Designing a minibinder for CutA

The target is the divalent-cation tolerance protein CutA from a Betaproteobacteria bacterium.

Target sequence: MARERENYMPQPTENVVIILCCAPDSATAQHLTQELLSQRLAACVNLISGIQSHYWWQGEIQSADEVLMIIKTTEDRTEALKGFVQTHHPYDTPELIVVPISAGLDAYLAWVKKETRP

Starting binder sequence: RGAGRIRRPVNDEQFRELRAELVRRMRKLARVAREVEEGGREESYPYLEANTRRLREEFEDLVAAYAAR

Computed backbone of the complex, before any changes:
């Protein structure tokens, strides 16, 4: 007897990704982190304070002290995460970059997938 | 104190663009503040305070820069 599968519809995967996002201060980074975790939009967030950002604005180079957020989540949570940051981050256009990963410790990746289910 | 706050608007269009940006950020902060109040999330008050202060300072700098033209 042959087996077959039908009705396949492409879905966003549970593949783990890293998202990089900058916040203007620790209070903002901590607030966003709490919301991302409580909504299962992220499994883990590392906060790195003491970074300096240098960027172009209106033809001049500006700088600011910021906090880097390293967010571990899954591909299928990324659209909801982007929507949350767009509406809750204090910047008009916040830095938010999705980075795919090539590999990781299997147990760790499984844990990220488990913790990011709604 | 407060170096680097105003980002060198040099004409009326740049002043309007900065003002529009501040208005968009104020609306966003107001939305977040409402959510914090409704949820009773006391731990988010430092976030609200820091970002309210930041917006006030940026607006004051913009107004001062416009008046000095």
């Amino acid at each position: 007897m042959a087996r077959e599968r039908e009705n396949y519809m492409p879905q966003p995967t549970e593949n783990v990704v890293i998202i990089l996002c900058c916040a203007p201060d620790s209070a903002t980074a901590q607030h966003l982190t709490q919301e991302l975790l409580s909504q299962r939009l992220a499994a883990c967030v590392n906060l790195i304070s003491g970074i300096q950002s240098h960027y172009w604005w209106q033809g001049e180079i500006q700088s600011a002290d910021e906090v880097l957020m390293i967010i571990k989540t899954t591909e299928d949570r990324t659209e909801a995460l982007k929507g949350f940051v767009q509406t809750h981050h204090p910047y008009d256009t916040p830095e938010l970059i999705v980075v795919p990963i090539s590999a990781g410790l299997d147990a760790y990746l499984a844990w990220v997938k488990k913790e990011t289910r709604p | 104190r407060g170096a680097g706050r105003i980002r060198r608007p040099v004409n009326d269009e740049q002043f309007r663009e900065l003002r529009a940006e501040l208005v968009r950020r104020m609306r966003k902060l107001a939305r977040v503040a409402r959510e914090v109040e409704e949820g009773g999330r006391e731990e988010s008050y430092p976030y609200l305070e820091a970002n309210t202060r930041r917006l006030r300072e940026e607006f004051e700098d913009l107004v001062a820069a416009y008046a000095a033209r």

The structures and binding effects described here, however plausible, are computed predictions rather than measurements.

1. How would binding shift if the starting binder took on R31G and Y47L? Result: It would probably stay about the same. In the binder's first helix, glycine gives up R31's hydrogen bond to the backbone of target T87. In the second helix, Y47 lies against target A27, T28 and H31 and hydrogen-bonds to the H88 backbone, whereas leucine meets H31, L32 and H88. The binder shifts, losing hydrogen bonds from its E35, S44 and N51, while its G4 gains backbone bonds to target P24 and D65 and its R5 meets target A64. These changes may cancel out, and the starting binder remains the working design.

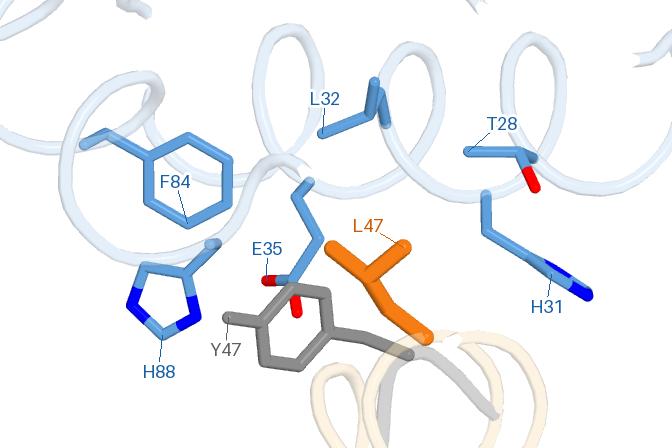
Y47L near target T28, H31, L32, E35, F84 and H88, with the old binder overlaid on the new pose, the old side chain gray, the new one orange and target residues blue. Throughout, dashed lines are the polar contacts of just the one model drawn; the discussion ignores those that don't recur across predictions.

2. Compared with the working design, does the R24L variant have improved binding? Result: No, predicted binding is on a par. R24, in the binder's first helix, forms a salt bridge with target D92, which leucine only grazes. Binder N51 also loses contact with target P90. The salt bridge appears dispensable here, but the substitution is not kept.

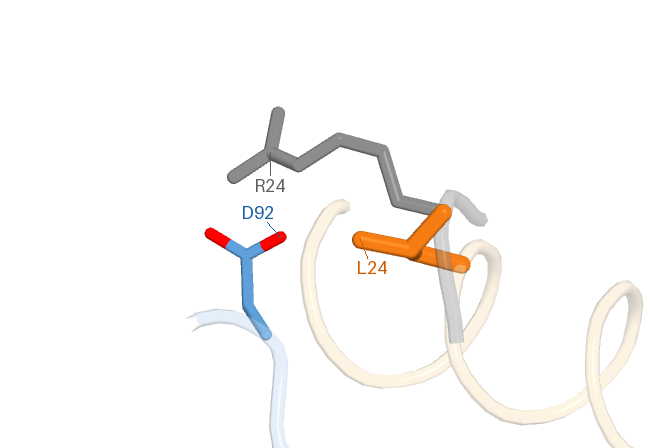
R24L beside target D92.

3. Does combining R24Q with R41P sacrifice binding strength? Result: Yes, predicted strength falls. The substitutions remove the salt bridges from binder R24 to target D92 and from binder R41, in the loop between the helices, to target E35. The variant cannot be placed reliably, so its contacts are unknown. Since leucine is tolerated at position 24, suspicion falls on proline, which both removes a charge and restricts the loop, but neither substitution is tested alone. Both are dropped.

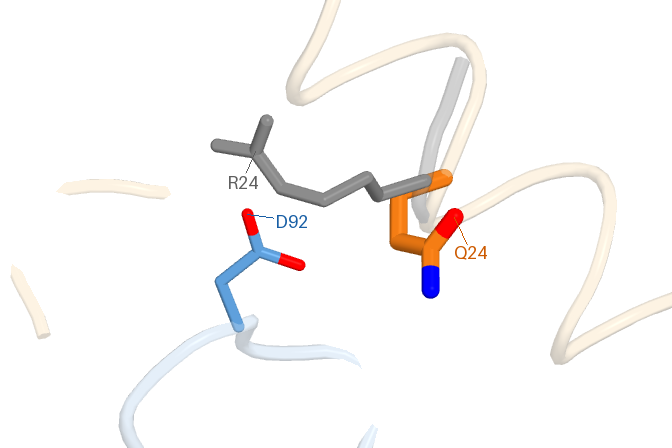
R24Q shown with target D92.

4. Does the Y47T variant bind more tightly or more loosely than the working design? Result: More loosely, according to the prediction. The binder's tyrosine covers target A27, T28 and H31 and reaches the H88 backbone, while the threonine variant has no dependable placement. A short, polar side chain probably cannot cover this helical surface as tyrosine or leucine can. The working design is unchanged.

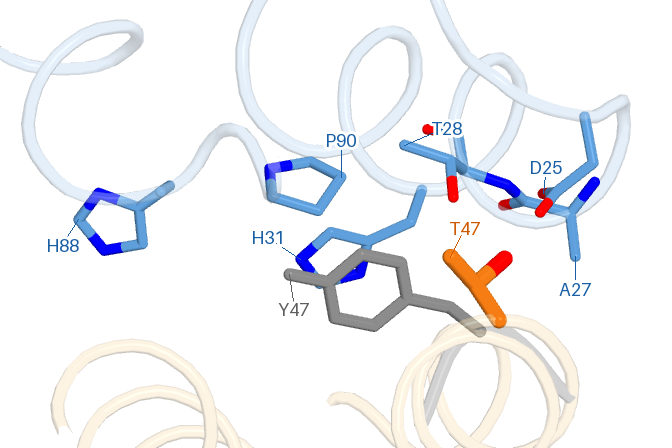
Y47T overlaid on the earlier design's pose, with target D25, A27, T28, H31, H88 and P90.

5. Does the L18M variant enhance binding to the target? Result: Yes, it is predicted to enhance binding. Leucine in the binder's first helix scarcely reaches target W57, whereas methionine rests against both W57 and Q58. Its longer, flexible side chain plausibly fits the tryptophan ring better. The binder's N-terminal loop also engages: A3 meets target Y91, and backbone hydrogen bonds link A3 to target Y55 and R5 to target Q62. L18M joins the working design.

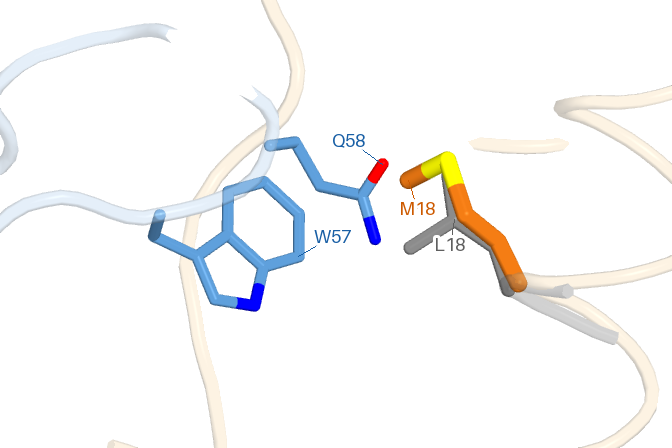
L18M beside target W57 and Q58.

6. Would R8K together with R24E hurt the binder's grip? Result: Yes, it is expected to weaken binding. Lysine at binder loop position 8 preserves arginine's packing and salt bridge with target E60. Glutamate at position 24 loses the bridge to target D92 and finds no lasting partner. Because neutral leucine is tolerated there, repulsion from D92 is a reasonable explanation, although R8K could contribute. Neither is kept.

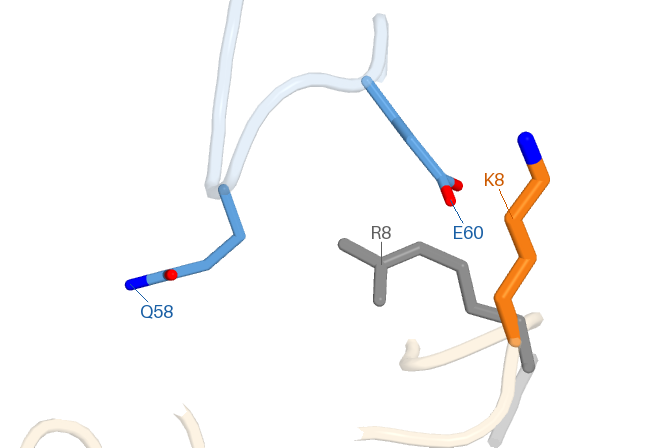
R8K with target Q58 and E60.

7. How would binding shift if the binder took on K28N? Result: It would likely weaken greatly. From the binder's first helix, K28 hydrogen-bonds to the backbone of target Q86, H89 and Y91 and lies along T87 and H88. Lysine's long chain and positive tip suit the carbonyl oxygens exposed where this target helix ends. Asparagine is neutral and probably too short to do the same, and no reliable bound arrangement emerges. K28 stays.

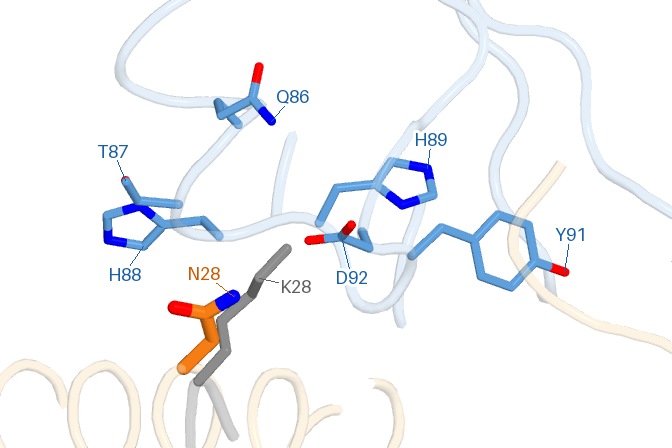
K28N with target Q86, T87, H88, H89, Y91 and D92.

8. Set against the working design, does the I6V variant show improved binding? Result: Yes, computed binding improves. In the binder's N-terminal loop, both isoleucine and the smaller valine offer a branched, nonpolar surface to target W57. The contacts do not explain the gain. I6V is carried forward alongside L18M.

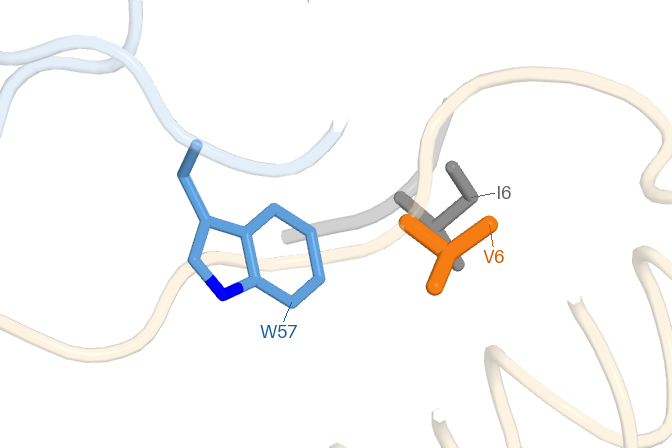
I6V beside target W57.

9. Does Y47F sacrifice binding strength? Result: No, predicted strength improves. Phenylalanine keeps the binder's ring against target A27, T28 and H31, while giving up the hydrogen bond to the H88 backbone. Taken with the threonine variant, this suggests that nonpolar coverage matters more than a hydroxyl, whose bond may not repay the cost of shedding water. Y47F enters the working design.

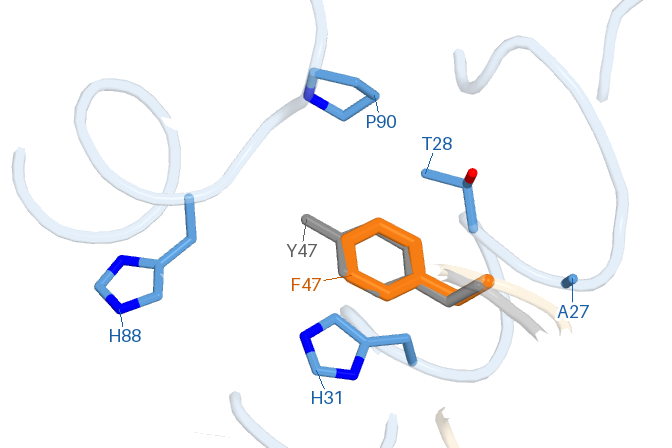
Y47F with target A27, T28, H31, H88 and P90.

10. Does the V6I variant bind more tightly or more loosely than the working design? Result: Neither; it is predicted to bind about as well. Restoring isoleucine to the binder's loop preserves the contact with target W57. This reversal, now made with F47 present, does not clearly undo the earlier gain, so any preference for valine is uncertain. The working design retains V6.

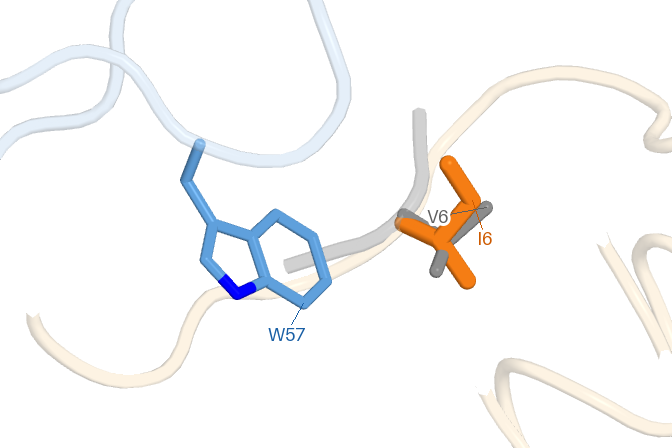
V6I next to target W57.

11. Does the G2A variant enhance binding? Result: No, modelled binding is essentially unaltered. Glycine near the binder's N-terminus only brushes target W57, Y91 and T93, while alanine settles against Y55 and Y91. Binder K28 gains contact with target H89, and binder R1 meets target W57 but loses salt bridges to target E66 and E95. The added packing may simply offset the lost charge pairs. G2A is set aside.

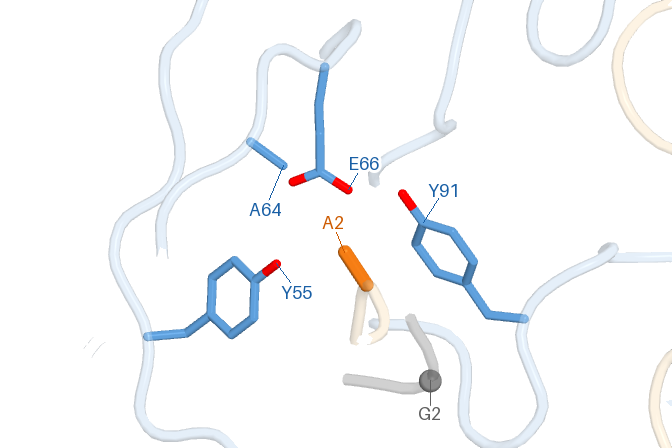
G2A with target Y55, A64, E66 and Y91, the old binder overlaid on the new pose.

12. Would V6F together with E37V hurt the binder's grip? Result: No, it is expected to improve it. Valine in the binder's loop contacts target W57, and phenylalanine extends that contact to Q58, plausibly because its ring offers a broader surface. Binder position 37, in the first helix, has no persistent target contact as either glutamate or valine. The contacts point toward F6, but an indirect effect of V37 cannot be separated out. Both substitutions are carried forward.

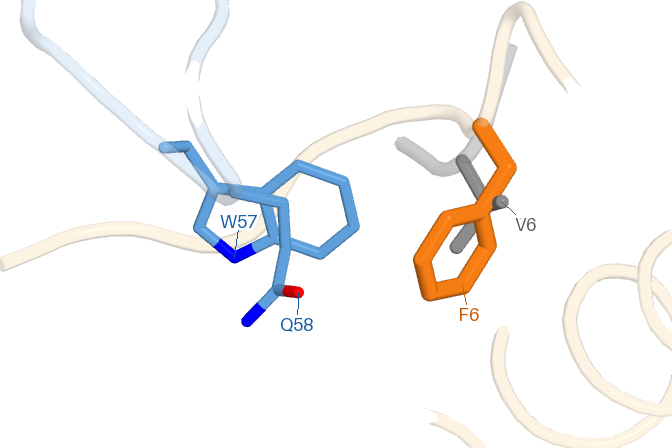
V6F beside target W57 and Q58.

13. How would binding shift if the binder took on R24A and R25I? Result: It would likely weaken sharply. In the binder's first helix, R24 pairs with target D92, while R25 hydrogen-bonds to the backbone of target P90 and leans on Y91 and D92. Neither new side chain can make those polar bonds, and the variant's placement is uncertain. The tolerance of R24L suggests that losing R25 matters more, though this pair cannot establish that. Both arginines stay.

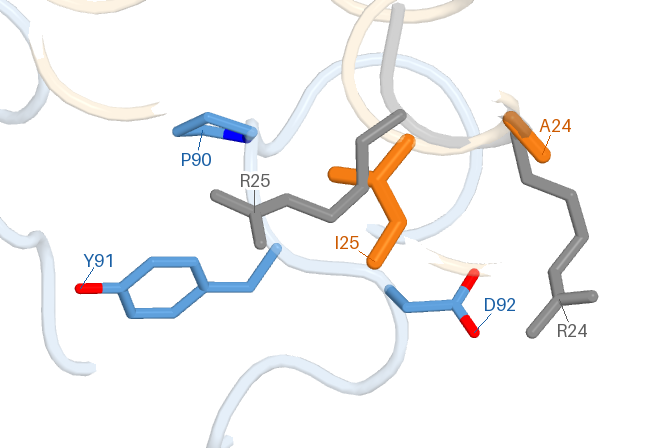
R25I and R24A overlaid on the earlier design's pose, with target P90, Y91 and D92.

14. Compared with the working design, does the variant with R1F and R31E have improved binding? Result: No, predicted binding declines steeply. At the binder's N-terminus, arginine skims target Y91, T93 and E95, whereas phenylalanine rests on Y55. Binder R7 gains a salt bridge to target E60, but glutamate at position 31 loses the hydrogen bond to the target T87 backbone and makes no lasting contact. Glycine there was tolerated alongside Y47L, so a negative charge near the target's helix-end carbonyls may matter more than the missing bond. R1F may share the blame, and neither is kept.

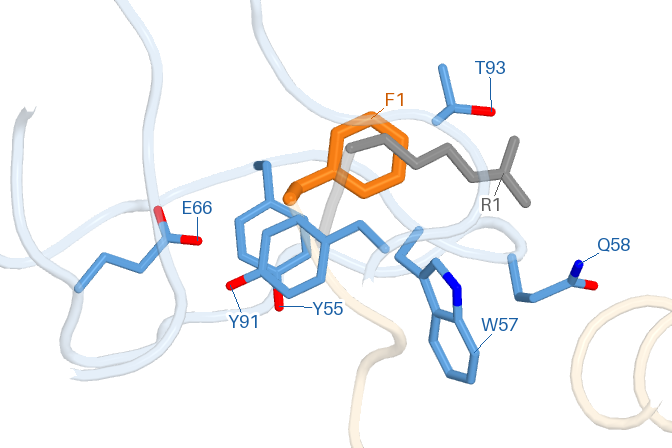
R1F with target Y55, W57, Q58, E66, Y91 and T93.

15. Does V36T sacrifice binding strength? Result: Yes, much of the predicted strength is lost. Both valine and threonine, in the binder's first helix, make only marginal contact with target H31, so local contacts do not explain the drop. Farther away, binder F6 and M18 lose their hold on target W57 as binder E21 comes against it, and binder R5 loses its backbone bond to target Q62. The added hydroxyl may disturb how the binder folds or sits. V36 is retained.

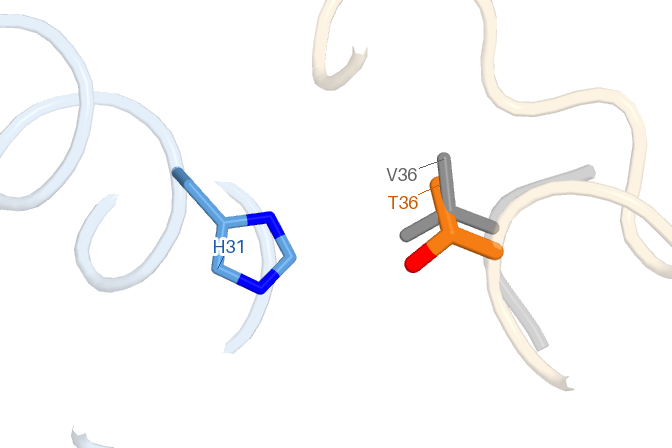
V36T near target H31.

16. Does the Q14H variant bind more tightly or more loosely than the working design? Result: Far more loosely, by prediction. Glutamine in the binder's first helix hydrogen-bonds to target Q58, whereas histidine merely rests against it. Binder R7 gains contact with target W57, but binder F6 loses it, and the backbone bonds from binder A3 and R5 to target Y55 and Q62 disappear. The flexible amide may provide a geometry that helps seat the neighbouring loop. Q14H is dropped.

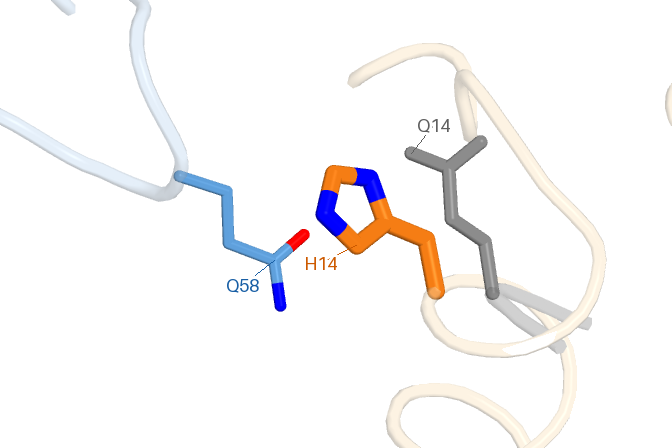
Q14H beside target Q58.

The best design overall carries I6F, L18M, E37V and Y47F relative to the starting binder, and is predicted to bind far better than it.

Final sequence: RGAGRFRRPVNDEQFREMRAELVRRMRKLARVAREVVEGGREESYPFLEANTRRLREEFEDLVAAYAAR

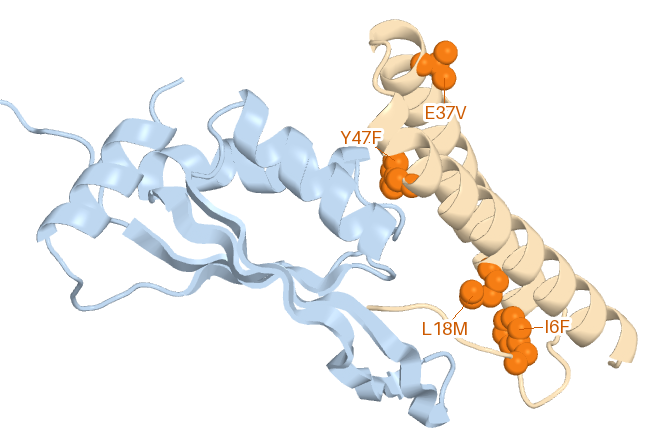
The whole final complex, with the target pale blue, the binder pale orange and the side chains that differ from the start as orange spheres.

What does this target want from a binder? The predictions favor nonpolar packing at two patches. Target W57 and Q58 suit methionine at binder position 18 and a hydrophobic residue at position 6, where phenylalanine does best, though it is tested only with E37V. Target A27, T28 and H31 suit an aromatic ring at binder position 47, preferably phenylalanine.

Between these patches, the predictions favor long, positive side chains that reach the target backbone from Q86 to Y91, most clearly binder K28 and probably R25. They also favor glutamine at binder position 14, bonded to target Q58, and valine at position 36, despite its minimal contact. The salt bridge from binder R24 to target D92 appears optional.

The predictions disfavor asparagine at binder position 28, histidine at 14, and threonine at 36 or 47. Evidence from paired substitutions also argues, less firmly, against glutamate at 24 or 31, isoleucine at 25 and proline at 41.